Engineer: The target is a winged helix-turn-helix domain-containing protein from Pantoea sp. LMR881.

Target sequence: MDEVTSTHHCYRLNDLIEFCPFNKTLRSLVNAEAHTTLTAPAALCLKLLLEKHSEVVLQKEFYPYVWGKEGERTTTNTLYQNISLVRRGLSYIENDFGNVVQTIPRQGFKLDDALKVELIPGLELHTQLTVKNVINSQKNASLPLNFFFLKRRCL

Starting minibinder: NNNAIFAALAAGMSAEQRAARKQQLEQEWSALRKEHERLEKELEAAEASGASPERLERIDELTMEVEYLTDQVDNQIIILEREDRIDEARDRLQ

Modelled complex:
């Protein structure tokens, strides 16, 4: 079982929200109609917070993780914009859920210690080989962007 | 608390009033981000010049206040967006 450390993971948050970093989606586990897609930088911010669950993630840790080499020129305002997008995305799925992302003054951000985080494999590989052939012939447009989140928050 | 008070006010607003308020809040958010950047630069300069602990603490207090206000603005925008979704769902149900 060596796919546990891959980008195929999804996270379940308090058994209410599923976050899948590989496609940047947030989805309600209790209301199948509620879903949204984060921008790539916002999704990476949330992923880093989840990987360091219960720890403060310093501002300087976000820059190389989220923006790679461009992180050297990325401002704290850009970081705060993406944290705001994470909070809004979570709260879109579940009222007030963005509050789990806490500002730690002058340091960075952390997830609320009370947040329950479960790491879930995103796909089962061996059973899906035959089904995958059928699905690939039918399903190739399963990732519509939520235009509502793109209008203000991009770039 | 402040979020509950703002939620009650937002529920009483029209969609047009919420859109105008959201635009105001976005402008306030931008101004707060500029002030945060200024305070970061001020702290860096104060540290480099060997400023007193009192001055460093004062910059720190102002930074914390700006971060708190930014979080409040974010929460209010989230509340306005939630009220829009409630109205949209209500219109669909009739």
């Amino acid at each position: 079982m060596d796919e546990v450390t891959s980008t195929h993971h999804c996270y379940r948050l308090n058994d209410l929200i599923e976050f899948c970093p590989f496609n940047k989606t947030l989805r309600s586990l209790v209301n199948a109609e509620a879903h949204t897609t984060l921008t790539a930088p916002a999704a990476l911010c949330l992923k880093l917070l989840l990987e360091k669950h219960s720890e403060v993630v310093l501002q300087k840790e976000f820059y190389p993780y989220v923006w790679g080499k461009e992180g050297e020129r990325t401002t704290t305002n850009t970081l705060y914009q993406n944290i705001s997008l994470v909070r809004r995305g979570l709260s879109y799925i579940e009222n007030d859920f963005g509050n789990v992302v806490q500002t730690i003054p002058r340091q960075g951000f952390k997830l609320d210690d009370a947040l329950k985080v479960e790491l879930i494999p995103g796909l089962e590989l061996h059973t899906q080989l035959t089904v995958k052939n059928v699905i690939n012939s039918q399903k190739n447009a399963s990732l519509p962007l939520n235009f509502f989140f793109l209008k203000r928050r991009c770039l | 608390n402040n979020n509950a008070i703002f939620a009650a006010l937002a529920a009483g607003m029209s969609a047009e009033q919420r859109a105008a308020r959201k635009q105001q809040l976005e402008q306030e958010w931008s101004a707060l981000r500029k002030e945060h950047e200024r305070l970061e630069k001020e702290l860096e300069a104060a540290e480099a010049s060997g400023a007193s602990p009192e001055r460093l603490e004062r910059i720190d207090e102002l930074t914390m206040e700006v971060e708190y206000l930014t979080d409040q603005v974010d929460n209010q925008i989230i509340i306005l967006e939630r009220e829009d979704r409630i109205d949209e769902a209500r219109d669909r149900l009739q």

Analyst: All structures and binding outcomes here are computed predictions, not laboratory measurements.

Engineer: The binder's Glu81, in helix 3, only grazes target Arg88. What happens to binding if we go with Glu81Gln?

Analyst: It is predicted to get weaker, so the starting design remains our reference, the best so far. The candidate has no reliable pose. Glutamine keeps the size but drops the charge, so attraction to the arginine may matter even with little contact.

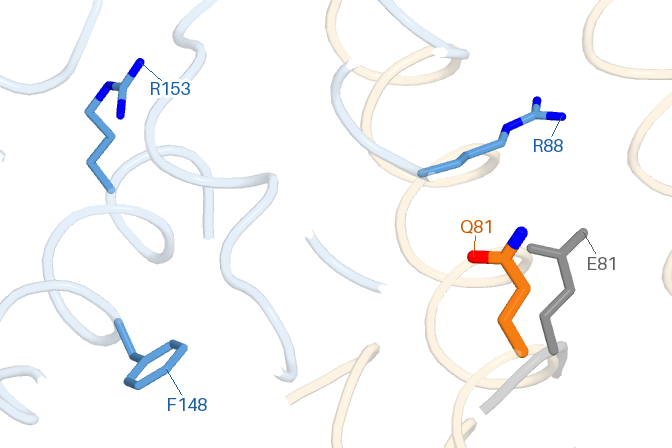
Glu81Gln, with the old side chain gray, the new one orange, and target Arg88, Phe148 and Arg153 blue. Each close-up shows one of several predicted models, with close polar atoms joined by dashes; the text goes by what most predictions agree on, which may be fewer bonds.

Engineer: Binder Thr63, in helix 3, brushes target Arg106. Would you expect Thr63Leu to help this binder engage the target?

Analyst: Yes, the predictions say it should, and it becomes the reference. Leucine rests against Arg106, probably covering its hydrocarbon stem better than threonine can. Salt bridges also appear from binder Glu67 to target Arg106 and from binder Asp74 to target Arg153.

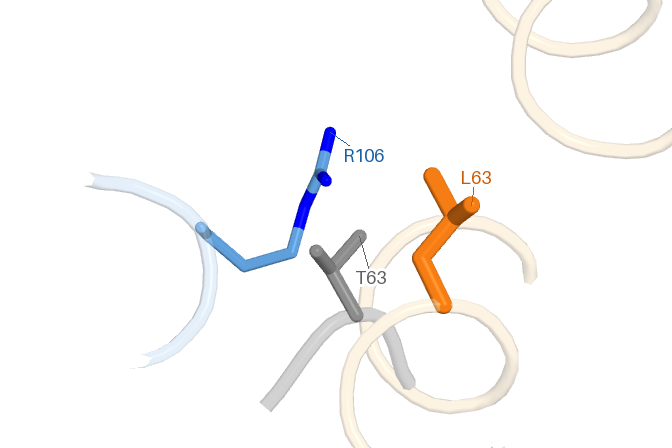
Thr63Leu beside target Arg106.

Engineer: Binder Arg82, in helix 3, lies against target Asn95 and pairs with Asp96. Does Arg82Phe leave the target bound more firmly than the reference does?

Analyst: No, far less firmly in the model, so arginine stays. Phenylalanine still touches Asn95, but the pose shifts, and both the Asp96 salt bridge and the one to target Arg153 disappear. The cost could come from the lost charge or the wider rearrangement.

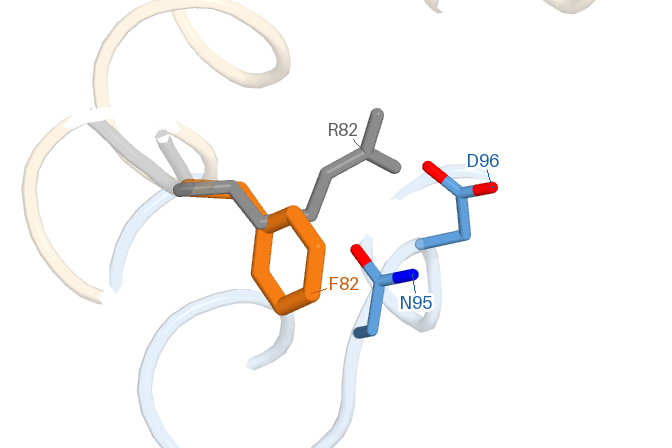
Arg82Phe with target Asn95 and Asp96.

Engineer: Binder Glu67, in helix 3, touches target Tyr80 and holds Arg106 by a salt bridge and a hydrogen bond to its backbone. What happens with Glu67Ala?

Analyst: Predicted binding gets much weaker, and the reference stands. No dependable pose emerges, plausibly because alanine can supply neither polar interaction.

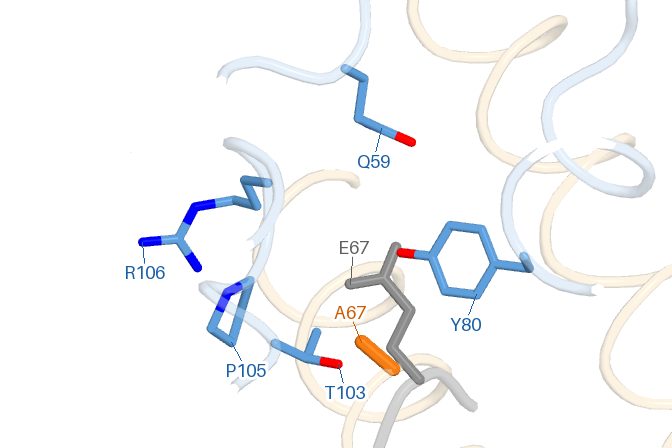
Glu67Ala with target Gln59, Tyr80, Thr103, Pro105 and Arg106.

Engineer: Binder Leu43, in helix 2, hardly reaches target Arg106. Would you expect Leu43Ala to help?

Analyst: No, it is expected to hinder engagement badly, so we keep leucine. The binder's placement becomes uncertain, which so slight a contact doesn't explain. Leucine may support the binder's own helix packing.

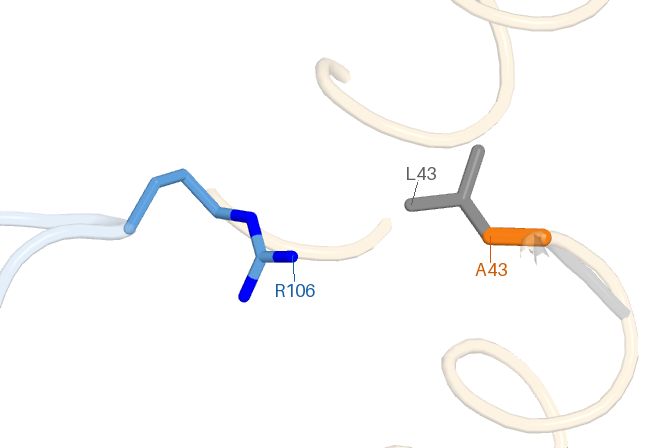
Leu43Ala overlaid on the reference pose near target Arg106.

Engineer: Binder Arg33, in helix 2, leans on target Asn77 and Tyr80, with a backbone hydrogen bond to Asn77. I'm curious whether Arg33Leu holds the target more firmly.

Analyst: Yes, more firmly by prediction, and we carry it forward. Leucine still touches both residues, suggesting this spot needs nonpolar bulk more than charge. The pose also shifts: binder Trp29, His36 and Glu37 gain contacts with target Ser84, Tyr80 and Thr75 respectively, while those with target Arg153 are lost.

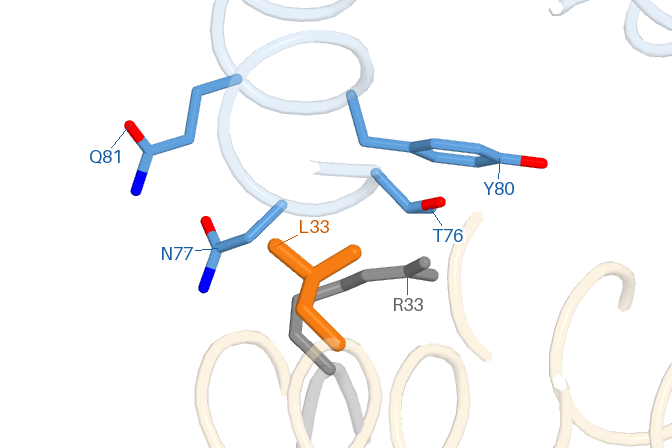
Arg33Leu with target Thr76, Asn77, Tyr80 and Gln81.

Engineer: Binder Leu33 now meets target Asn77 and Tyr80, while binder Leu63 and Glu67 hold target Arg106. What happens if we go with Leu33Val + Leu63Glu + Glu67Asp?

Analyst: Computed binding falls sharply, and none is kept. There is no trustworthy pose to inspect. Valine and aspartate shorten the reach, and glutamate puts charge at a packing contact, but their effects can't be separated.

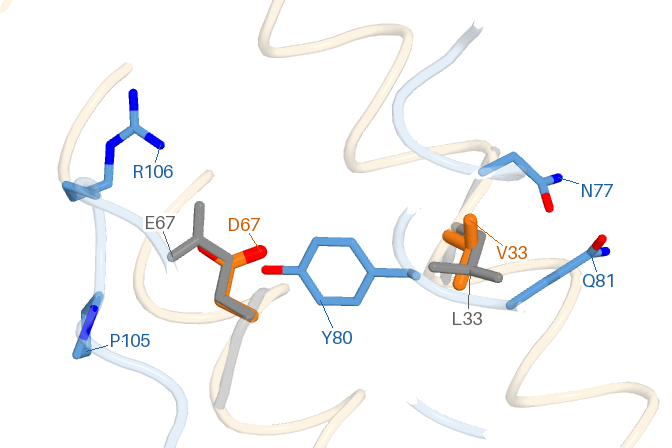
Glu67Asp and Leu33Val on the reference pose, with target Asn77, Tyr80 and Arg106.

Engineer: Binder Glu67 engages both the side chain and backbone of target Arg106. Would you expect Glu67His to help?

Analyst: No, it should greatly hinder engagement according to the model, so glutamate stays. Histidine hydrogen-bonds to target Tyr80 and nestles against it, Thr103 and Pro105. Those contacts apparently cannot replace an acid's grip on Arg106.

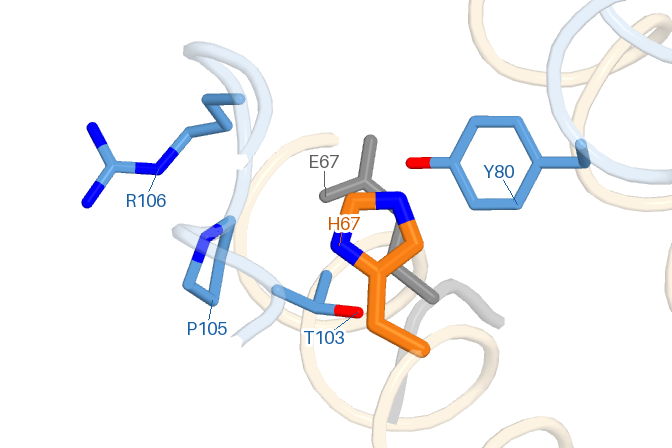
Glu67His among target Tyr80, Thr103, Pro105 and Arg106.

Engineer: Binder Asp74, in helix 3, hydrogen-bonds to target Ser84 and forms a salt bridge with Arg88. Is the target bound more firmly with Asp74Leu?

Analyst: Yes, the predicted hold is firmer, making this the reference. Leucine lies against Ser84 and Arg88, while binder Glu26 takes over the salt bridge. The likely benefit is added packing with the arginine still paired, although binder Lys22 now brings a like charge close to it.

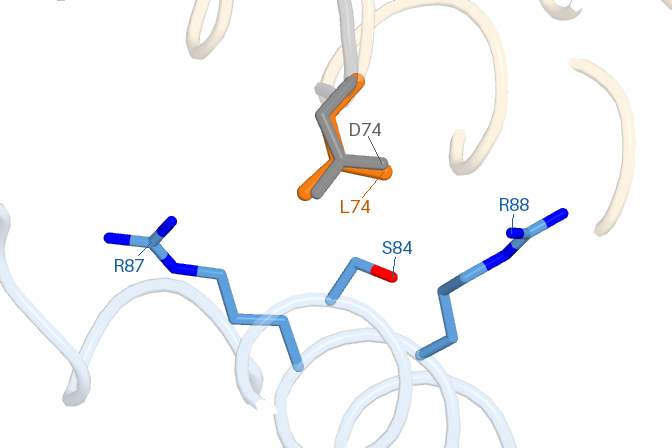
Asp74Leu with target Ser84, Arg87 and Arg88.

Engineer: In this reference, binder Glu67 still grips target Arg106. What happens if we go with Glu67Ala here?

Analyst: Modelled binding again gets much weaker, so the mutation is dropped. Alanine touches target Pro105 instead, and binder Thr70 loses contact with target Tyr80. As with histidine, the missing bonds to Arg106 are the likely cause.

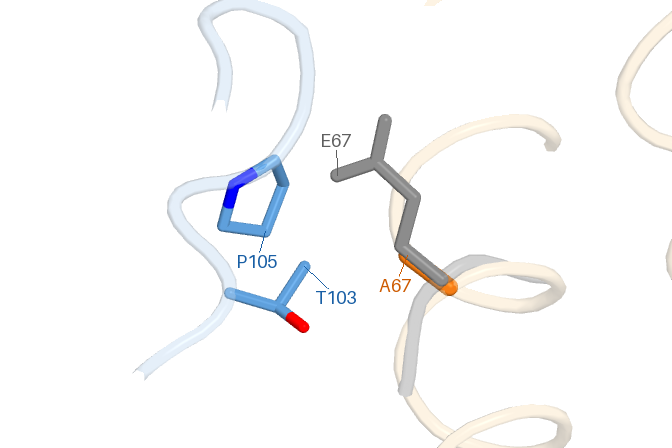
Glu67Ala near target Thr103 and Pro105, with the reference binder overlaid on the candidate's pose.

Engineer: Binder Leu63 rests on target Arg106. Would you expect Leu63Asp to help engagement?

Analyst: No, a large loss is predicted, and leucine stays. Aspartate makes no lasting target contact, and binder Glu67 loses its packing and salt bridge with Arg106 while gaining a hydrogen bond to target Tyr80. Leucine may position the arginine for that bridge in a way a short acid cannot.

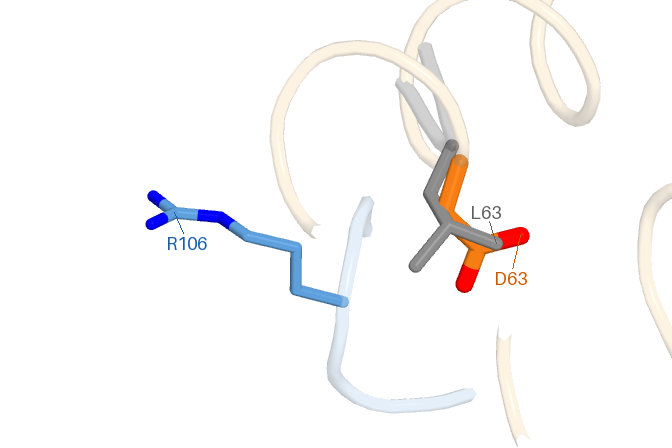
Leu63Asp beside target Arg106.

Engineer: Binder Lys22, in helix 2, sits near target Arg88, and binder Glu67 pairs with target Arg106. Binder Arg85, in helix 3, touches target Tyr92 and hydrogen-bonds to Ser91's backbone. Does Lys22Phe + Glu67Arg + Arg85Phe give a firmer hold?

Analyst: No, the computed hold is far weaker, so the reference is unchanged. No convincing pose is found. Facing Arg106 with another positive charge is a plausible cause, though either phenylalanine could contribute.

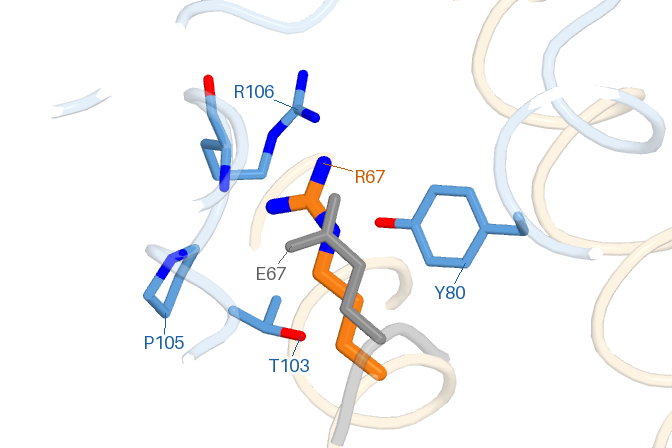
Glu67Arg on the reference pose, with target Tyr80, Thr103, Pro105 and Arg106.

Engineer: Binder Asp60, in helix 3, touches target Arg106 and forms a salt bridge with it. What happens with Asp60Trp?

Analyst: Predicted binding drops steeply, so aspartate remains. The candidate cannot be placed with confidence. Tryptophan removes a charge partner for the arginine, and its large ring may also crowd the site.

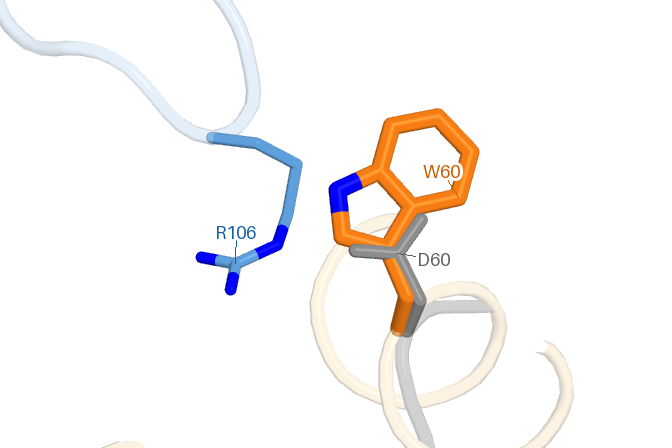
Asp60Trp overlaid on the reference pose beside target Arg106.

Engineer: In binder helix 2, Trp29 covers target Tyr80, Gln81 and Ser84, while binder Lys34 has no stable target partner. Binder Arg85 still meets target Ser91 and Tyr92. Would you expect Trp29Phe + Lys34Asn + Arg85Gln to help?

Analyst: Yes, it is predicted to help, and all three enter the reference. Phenylalanine keeps only the Ser84 contact, asparagine hydrogen-bonds to target Asn77, and glutamine lies against Tyr92 and bonds to its backbone. Binder Glu40 gains a salt bridge to target Arg106 and binder Leu74 reaches target Arg87, though binder Arg82 loses its bridge to target Asp96. The new polar contacts may explain the gain, but no single mutation can take credit.

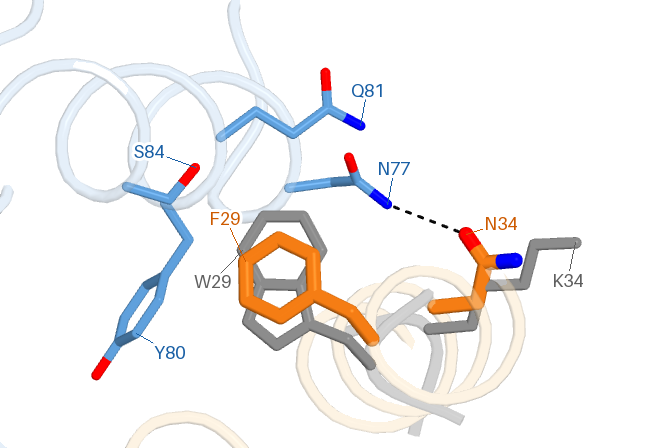
Trp29Phe and Lys34Asn with target Asn77, Tyr80, Gln81 and Ser84.

Engineer: Along helix 2, binder Leu33 touches target Asn77, Tyr80 and Gln81, binder Glu37 meets target Thr75, and binder Glu40 pairs with target Arg106. Does Leu33Met + Glu37Tyr + Glu40Lys leave the target bound more firmly?

Analyst: No, far less firmly by prediction, so none is adopted. The pose is unresolved. Lysine could repel Arg106, but the other mutations might also disturb the fit.

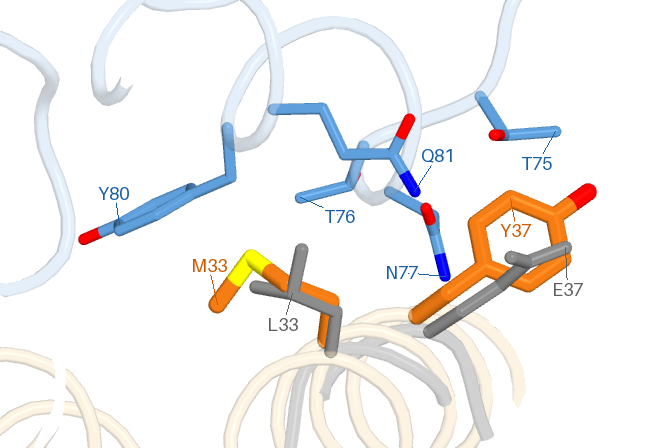
Leu33Met and Glu37Tyr on the reference pose, with target Thr75, Asn77, Tyr80 and Gln81.

Engineer: Binder Gln85 sits against target Tyr92 and hydrogen-bonds to its backbone. What happens if we go with Gln85Glu?

Analyst: Binding is expected to weaken, so glutamine stays. Glutamate still touches Tyr92 but loses the hydrogen bond, perhaps because it cannot donate one as glutamine and arginine can. Binder Arg82 regains its bridge to target Asp96, apparently without making up the difference.

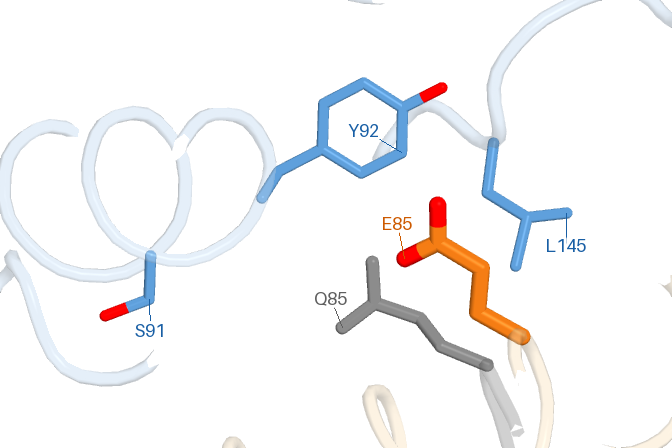
Gln85Glu with target Ser91, Tyr92 and Leu145.

Engineer: Which design comes out best overall?

Analyst: The one carrying Trp29Phe + Arg33Leu + Lys34Asn + Thr63Leu + Asp74Leu + Arg85Gln. It is predicted to bind far better than the start, with a confidently modelled interface.

Its sequence is: NNNAIFAALAAGMSAEQRAARKQQLEQEFSALLNEHERLEKELEAAEASGASPERLERIDELLMEVEYLTDQVLNQIIILEREDQIDEARDRLQ

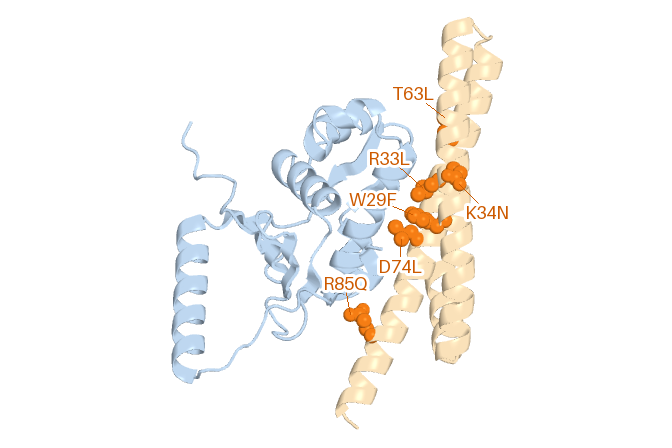
The final complex, with the target pale blue, the binder pale orange and the mutated side chains as orange spheres.

Engineer: So what does this target want from a binder?

Analyst: The predictions favor surrounding target Arg106 with acids at binder positions 40, 60 and 67, plus leucine at 63 for packing. Glu67 has the strongest support, since every candidate replacing it fares far worse. They also favor leucine at binder position 33, against target Asn77, Tyr80 and Gln81, and at 74, against target Ser84, Arg87 and Arg88. Binder Asp71 pairs with that Arg87, and binder Glu26 and Glu81 with Arg88, so these arginines seem to want nonpolar contact as well as opposite charge.

Binder Phe29, Asn34 and Gln85 are favored as a group, and position 85 appears to suit a hydrogen-bond donor to the target's backbone. On the binder, the predictions argue against an acid at 63 or 85, an aromatic ring replacing Asp60 or Arg82, neutralizing Glu81, or trimming Leu43, however slight its target contact looks.